Client: My target is a bacterial YhcG PDDEXK nuclease domain-containing protein, and the sequence may cover just one domain of it: MVEFLGLPGVHAESDLHCALMDRLKQFLIELGRDFCFVGSQYPLQVGGRDFALDLLFFYRGLNCLVAIELKVGRFEPEYLGKLDFYLEALDRNERKRHENPAIGVLLCASRDDEVVEYALNRSLSPALIAEYQTRLPDKALLQAKLHEFYALGTADDPSA

The starting design is a 64-residue minibinder: SKKEKSLEVLEAYLDNNPEMAEVLVDDEELFKKVIDSQMEVSGLKGEFMEEYLEFAKEWLKKNQ

In silico complex, binder last:
């Protein structure tokens, strides 16, 4: 029996999250080259407490920061509220005066479904909201990629 | 009622994001923005904001 190959199954979800994040990051870096990578596990401080955002990009197409959170599992409405919390932190501490407000992307991957939701600042003008809808990647494209990445990420699981 | 349903939504949010509760209670502008958005996603309106803040303060006392 090979003792070093007996990893606990509890790490399977964390490994899947890392694999999905790595593949999503690489996909966005190459997508038209308009997504400029800023950081992963990006530190944010709000009210003296430390938080970490999964991915942070700058999107040249809309002149704004893009906060990305990936969840392994089903969509829960509370995830969007958490993303909105991060967007306010970015607006207060990172956004430059000439930049548009940051946007958020929530991606939820499960065996049964993929959910992609954009989080936008509630104060955006109707004109800017319409521009976002025109310039942001199609949700269907992101959902299809998330599905592909999930399938690839579970192919190495012995229990799958 | 709408108020009771919205407080259930708020409670679920706080239960799932306890580390944010302390920050939110101390910053009313942040609280309003985040909770308004959470209510909208849940199909509700943030029309009881004063009551939400009071509920969150009491929630924080109970969960510290």
């Amino acid at each position: 029996m090979v003792e070093f190959l007996g990893l606990p199954g509890v790490h399977a979800e964390s490994d899947l999250h890392c694999a999905l994040m790595d593949r999503l990051k690489q996909f966005l870096i190459e997508l038209g080259r308009d997504f400029c990578f800023v950081g992963s596990q990006y530190p944010l401080q709000v009210g003296g407490r430390d938080f970490a955002l999964d991915l942070l990009f700058f999107y040249r197409g809309l002149n704004c920061l893009v906060a990305i959170e990936l969840k392994v599992g089903r969509f829960e409405p509370e995830y969007l509220g958490k993303l909105d919390f991060y967007l306010e932190a970015l607006d207060r501490n990172e956004r430059k005066r000439h930049e548009n407000p940051a946007i958020g992307v929530l991606l939820c991957a499960s065996r049964d479904d993929e959910v992609v939701e954009y989080a936008l600042n509630r104060s955006l003008s109707p004109a800017l909201i319409a521009e976002y809808q025109t310039r942001l990647p199609d949700k269907a494209l992101l959902q299809a990629k998330l599905h592909e990445f999930y399938a690839l990420g579970t192919a190495d699981d012995p229990s799958a | 009622s709408k108020k009771e349903k919205s407080l259930e939504v708020l409670e679920a949010y706080l239960d799932n994001n306890p580390e944010m509760a302390e920050v939110l209670v101390d910053d009313e502008e942040l609280f309003k923005k985040v909770i308004d958005s959470q209510m909208e996603v849940s199909g509700l309106k943030g029309e009881f904001m004063e009551e939400y803040l009071e509920f969150a303060k009491e929630w924080l006392k109970k969960n510290q």

Where does it sit on the target?

Consultant: It lies along the target's helical stretch from P77 to R92, where L80, G81 and F85 are mixed with charged residues such as E78, K82, D84 and E88. Target strands add V46, R49 and F51, and loops add E76 and R122. All the structures and effects on binding here are computed, not measured.

Client: The first step is L24P/L30G in the binder. How does it fare?

Consultant: Predicted affinity is far lower. L24 in binder helix 2 and L30 in helix 3 both rest against target F85, and L30 also meets target E88. The variant cannot be placed reliably on the target. Proline can distort a helix and glycine removes the side chain, so both fold and packing probably suffer. The start remains the running best.

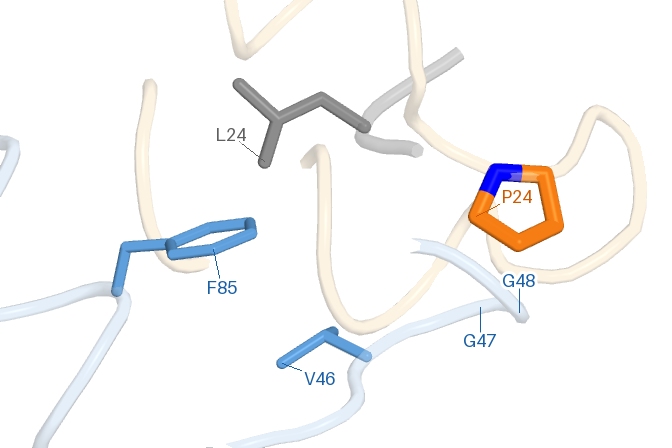
L24P is overlaid on the earlier pose near target V46, G47 and F85, with the old side chain gray, the new one orange and target residues blue. Only one of the repeated predictions is pictured each time, with dashes for its possible hydrogen bonds; the text goes by what most predictions agree on, which may be fewer bonds.

Client: What about M20->W, in helix 2?

Consultant: That lowers predicted affinity. Binder M20 fits among target F51, K82, F85 and Y86, whereas the tryptophan variant has no dependable binding position. A flexible methionine can likely follow the shape of this space where a large, rigid ring cannot.

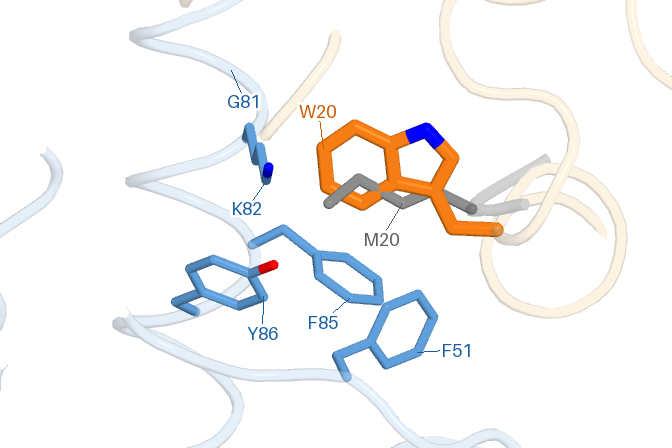
M20->W is shown with target F51, K82, F85 and Y86.

Client: And D27->G/L30->F?

Consultant: Predicted affinity falls sharply. D27, in a binder loop, forms a salt bridge with target R92, while L30 lies against target F85 and E88. Glycine gives up the charge and phenylalanine may crowd the packing, but the variant's placement is uncertain and the two effects cannot be separated.

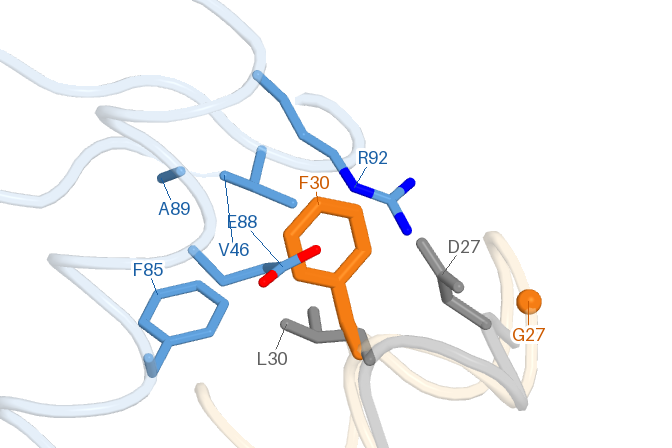
D27->G/L30->F is shown with target F85, E88, A89 and R92.

Client: What does Q38->K do in helix 3?

Consultant: It gives a lower predicted affinity. Binder Q38 hydrogen-bonds to the target backbone at P77 and G81, and no trustworthy complex emerges with lysine. Glutamine's neutral amide can both donate and accept hydrogen bonds, which may suit this spot better than a charged amine that only donates.

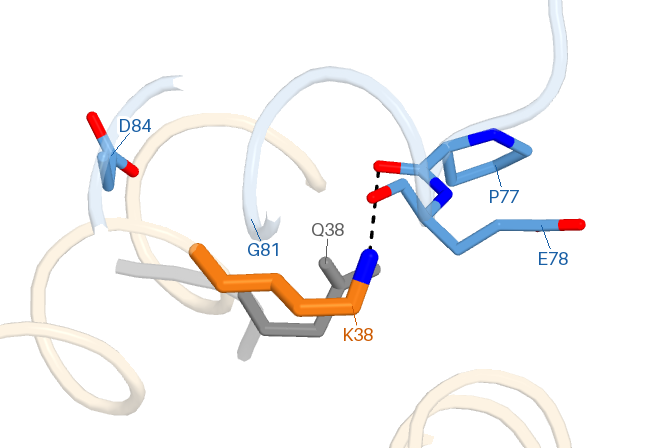
Q38->K is shown with target P77, E78, G81 and D84.

Client: How about E19->T/V41->D?

Consultant: The pair is predicted to have much lower affinity. E19 in binder helix 2 touches target F51 and makes a backbone hydrogen bond with target R49. V41 in helix 3 covers target P77 and L80. The new contacts are unresolved, but aspartate would put a charge against a nonpolar patch, and threonine is less comfortable in a helix. Either could contribute.

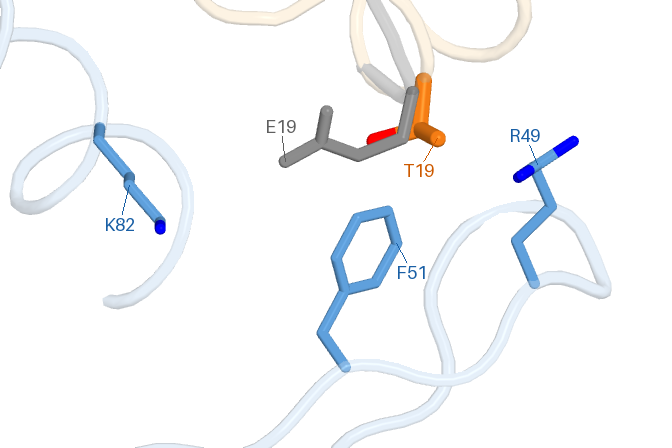
E19->T is overlaid on the earlier pose beside target R49, F51 and K82.

Client: What happens with Y13->K/L30->F?

Consultant: Predicted affinity is lower. Y13 in binder helix 1 lies over target E78 and G81 and hydrogen-bonds to the G81 backbone. Lysine removes that ring, while phenylalanine again adds bulk near target F85. The variant has no well-defined position, and since L30->F comes with a partner both times, its own cost is unknown.

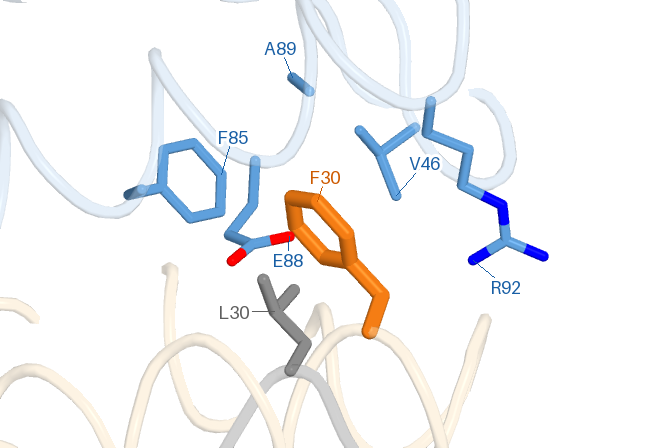
L30->F is shown with target V46, F85, E88 and R92.

Client: And Y13->F/N16->M, both in helix 1?

Consultant: Predicted affinity is higher, and this becomes the running best. Binder F13 keeps the ring against target E78 and G81 without tyrosine's hydrogen bond. Where N16 only grazes target E78, M16 lies along target E76, E78 and Y79. Elsewhere, binder E19 gains a salt bridge to target K82, and binder M20 loses touch with target Y86. Methionine's wider reach is a plausible cause, though neither mutation is tested alone.

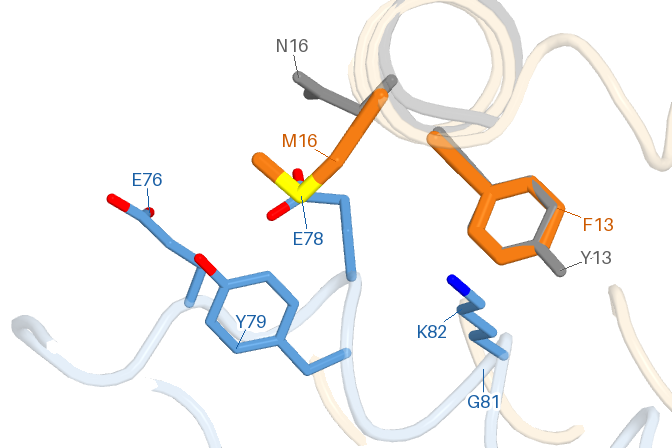
Y13->F/N16->M is shown with target E76, E78, Y79 and G81.

Client: On that background, what does Q38->W give?

Consultant: A lower predicted affinity, so Q38 stays. Tryptophan contacts target P77, E78, L80 and G81 but gives up glutamine's hydrogen bonds to the backbone. Binder F13 also loses target G81, and binder M16 loses target E76 and Y79. The big ring seems to gain its packing at the expense of helix 1.

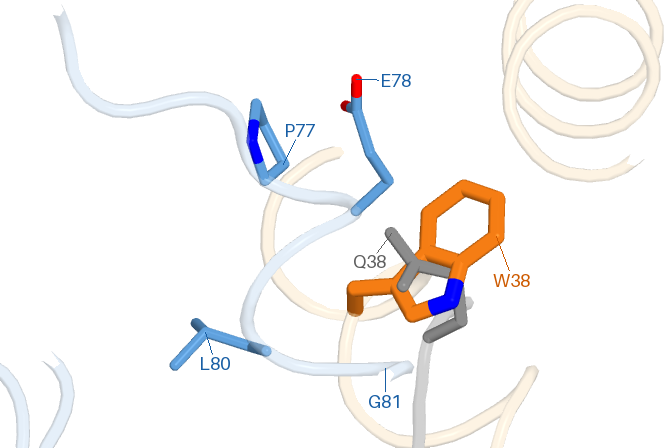
Q38->W is shown with target P77, E78, L80 and G81.

Client: What about A12->K, in helix 1?

Consultant: This raises predicted affinity and is carried forward. Alanine hardly reaches target E78, whereas lysine lies against it and forms salt bridges with both target E76 and E78. Binder Q38 picks up contact with E78 too. A long, positive side chain appears well matched to this acidic edge of the site.

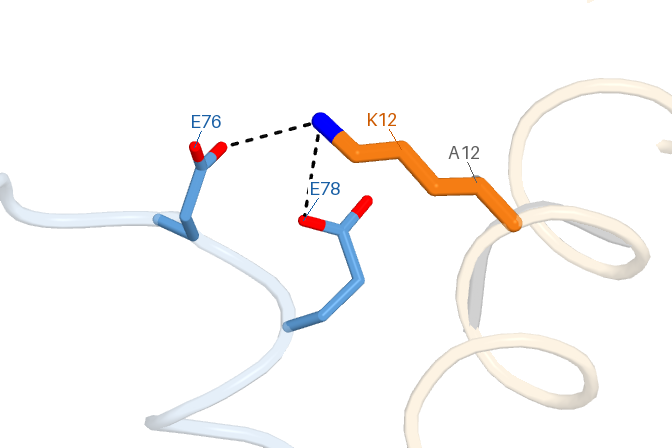
A12->K is shown with target E76 and E78.

Client: How does V34->I/Q38->A fare in helix 3?

Consultant: It falls below the running best in predicted affinity. Binder I34 keeps valine's contact with target F85 and adds target D84, but A38 makes no lasting contact. Losing glutamine's hydrogen bonds is the likelier cause, given the other replacements at 38, although isoleucine may share the cost.

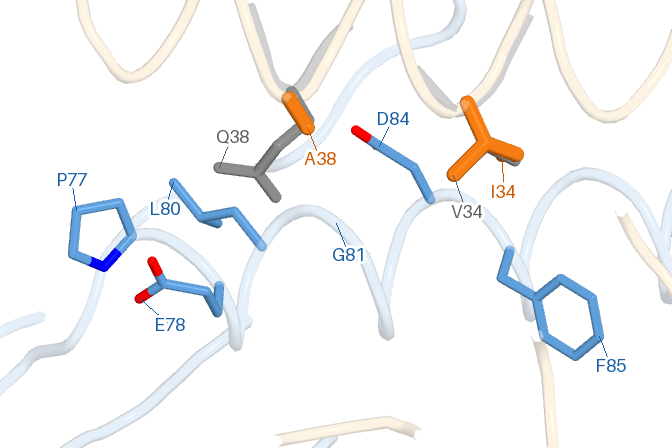
V34->I/Q38->A is shown with target P77, G81, D84 and F85.

Client: And D36->E/Q38->A, in the same helix?

Consultant: Predicted affinity is lower here too. Alanine again cannot bond to the target backbone. Binder D36 has a salt bridge with target R122, which the longer E36 only brushes, so keeping a charge does not guarantee keeping its pairing. Nearby contacts shift in both directions, and the loss cannot be pinned on one mutation.

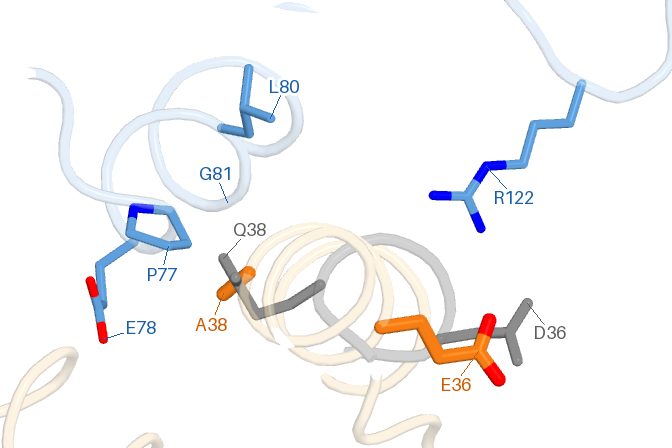
D36->E/Q38->A is shown with target P77, E78, G81 and R122.

Client: What does S37->A do?

Consultant: Predicted affinity is about the same, and the running best keeps serine. S37 in binder helix 3 hydrogen-bonds to target D84 and touches target R122, while alanine simply rests against D84. That hydrogen bond may be worth little, or alanine's preference for helices may offset its loss.

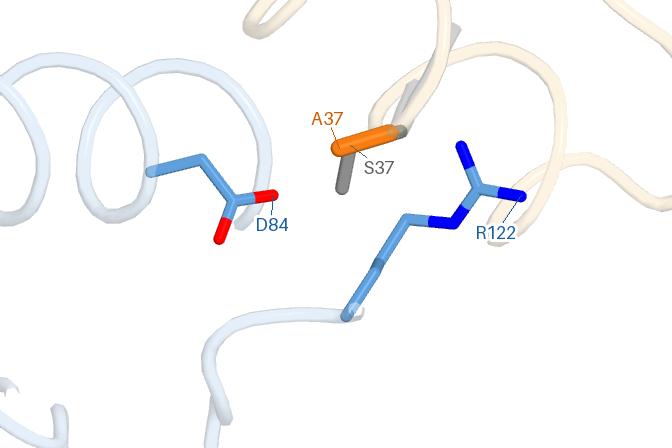
S37->A is shown with target D84 and R122.

Client: How about S42->N, further along helix 3?

Consultant: There is no real change in predicted affinity, so it is not kept. Serine and asparagine both just skim target P77, which suggests that this position contributes little with either residue.

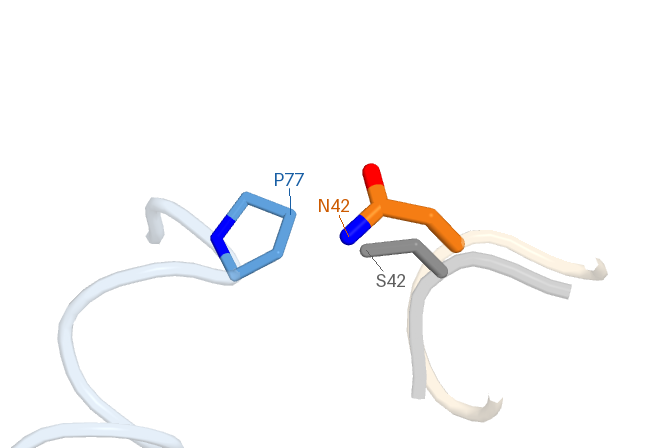
S42->N is shown with target P77.

Client: And E19->D?

Consultant: Predicted affinity holds level, and E19 stays. The shorter aspartate still touches target F51 but lacks the salt bridge to target K82. That bridge therefore looks dispensable, as charge pairs often are when water competes for them.

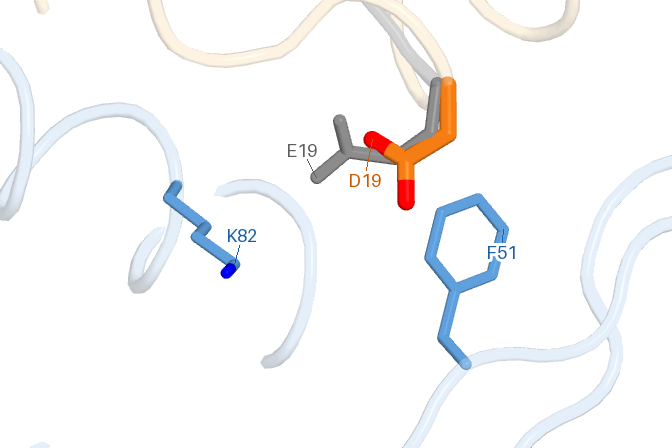
E19->D is shown with target F51 and K82.

Client: What happens with F13->N?

Consultant: Predicted affinity drops. Asparagine keeps contact with target E78 but no longer covers target G81, and binder M20 loses target F51. Glycine has no side chain, so G81 leaves an open patch on the target helix that a broad ring probably fills better than a small polar group.

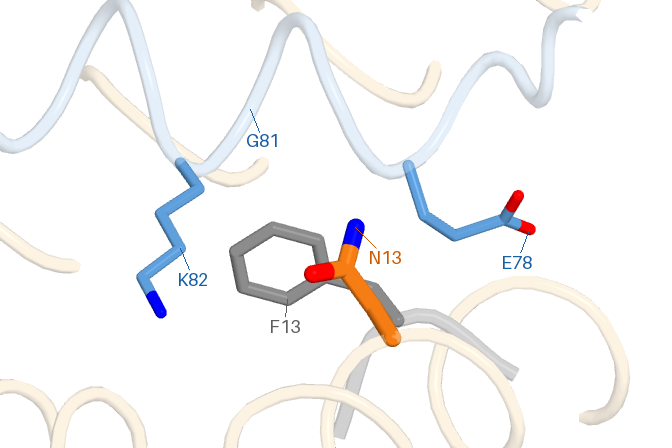
F13->N is shown with target E78, G81 and K82.

Client: What about V23->P/L24->I, in helix 2?

Consultant: The predicted affinity is essentially unchanged, and neither mutation is carried forward. Binder P23 meets target V46, R49, F51 and F85 just as valine does, and I24 still touches F85. Binder N17 also gains a hydrogen bond to the backbone of target E78. Both replacements are nonpolar and similar in size to the originals, which may explain why even a proline is tolerated.

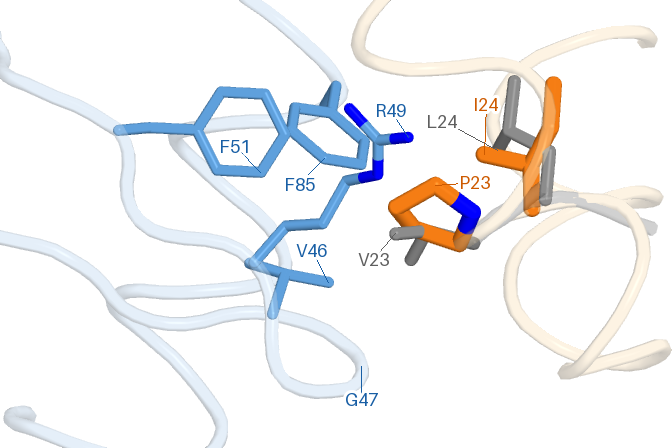
V23->P/L24->I is shown with target V46, R49, F51 and F85.

Client: And K57->E, in binder helix 4?

Consultant: It leaves predicted affinity about where it is, so K57 stays. Neither residue makes a persistent contact with the target, which is presumably why reversing the charge matters so little.

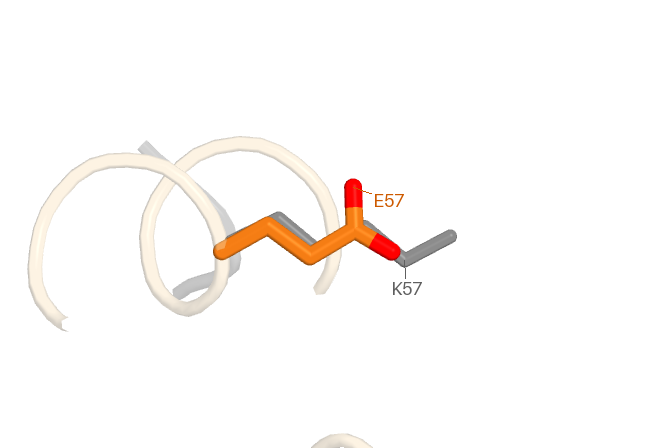
K57->E is shown with no target residue close enough to draw.

Client: What does V41->Y give?

Consultant: Higher predicted affinity, and a new running best. Valine touches target P77 and L80, while tyrosine extends across target L80, G81 and D84 and hydrogen-bonds to D84. Its ring and hydroxyl seem to suit a surface that is part nonpolar and part acidic. The gain comes even though binder E19 loses its bridge to target K82 and binder K33 loses its packing against target E88.

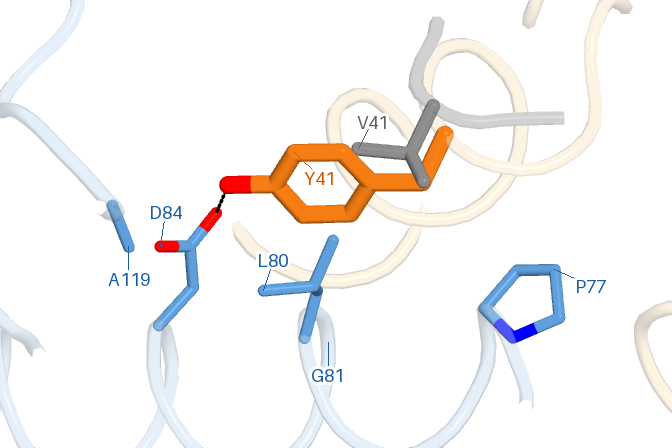
V41->Y is shown with target P77, L80, G81 and D84.

Client: How does F13->K/M16->I fare?

Consultant: Predicted affinity is far lower. In the running best, F13 covers target E78 and G81, and M16 lies against target E78 and Y79. The variant has no reliable placement. Losing the ring at 13 fits the earlier declines with lysine and asparagine, and the shorter, branched isoleucine may add to the cost.

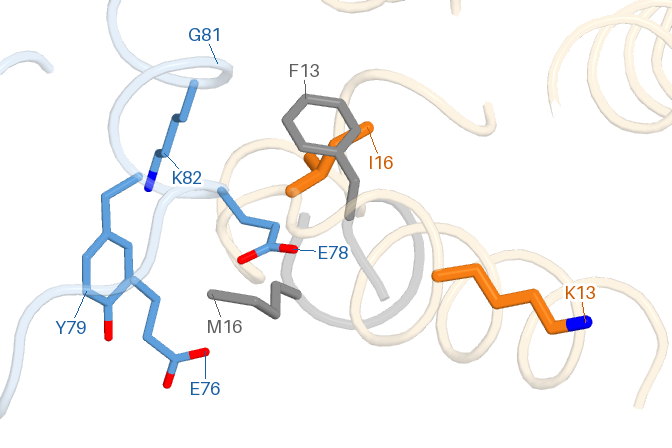
F13->K/M16->I is overlaid on the earlier pose beside target E78, Y79 and G81.

Client: Which design ranks best overall?

Consultant: The one carrying A12->K/Y13->F/N16->M/V41->Y. Its predicted affinity is far higher than the start's, and its interface is modelled with confidence. Its sequence is: SKKEKSLEVLEKFLDMNPEMAEVLVDDEELFKKVIDSQMEYSGLKGEFMEEYLEFAKEWLKKNQ

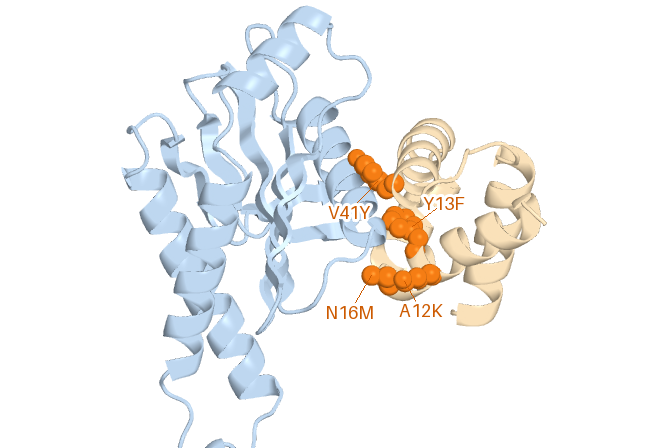
The whole final complex is shown with the target pale blue, the binder pale orange and the side chains that differ from the start as orange spheres.

Client: So what does this target want from a binder?

Consultant: The predictions favor close cover of the target helix around G81. That means an aromatic ring at binder position 13, glutamine at 38 to bond to the target backbone, and tyrosine at 41 to reach target D84. At the acidic edge they favor lysine at 12, paired with target E76 and E78. Methionine at 16 belongs to the best design too, though its benefit is seen only together with F13.

Around target F51 and F85, the favored design uses moderately sized nonpolar residues at binder positions 20, 23, 24, 30 and 34. Binder charges border the interface, with E22, D27 and K33 facing target R49, R92 and E88, and D36 and E40 facing target R122, but no step isolates their worth. Binder positions 19, 37, 42 and 57 each tolerate the single mutation tried alone there.

The predictions argue against tryptophan at 20, giving up the ring at 13, and replacing glutamine at 38. On the evidence of paired mutations only, they also caution against proline at 24, glycine at 27 or 30, phenylalanine at 30 and aspartate at 41.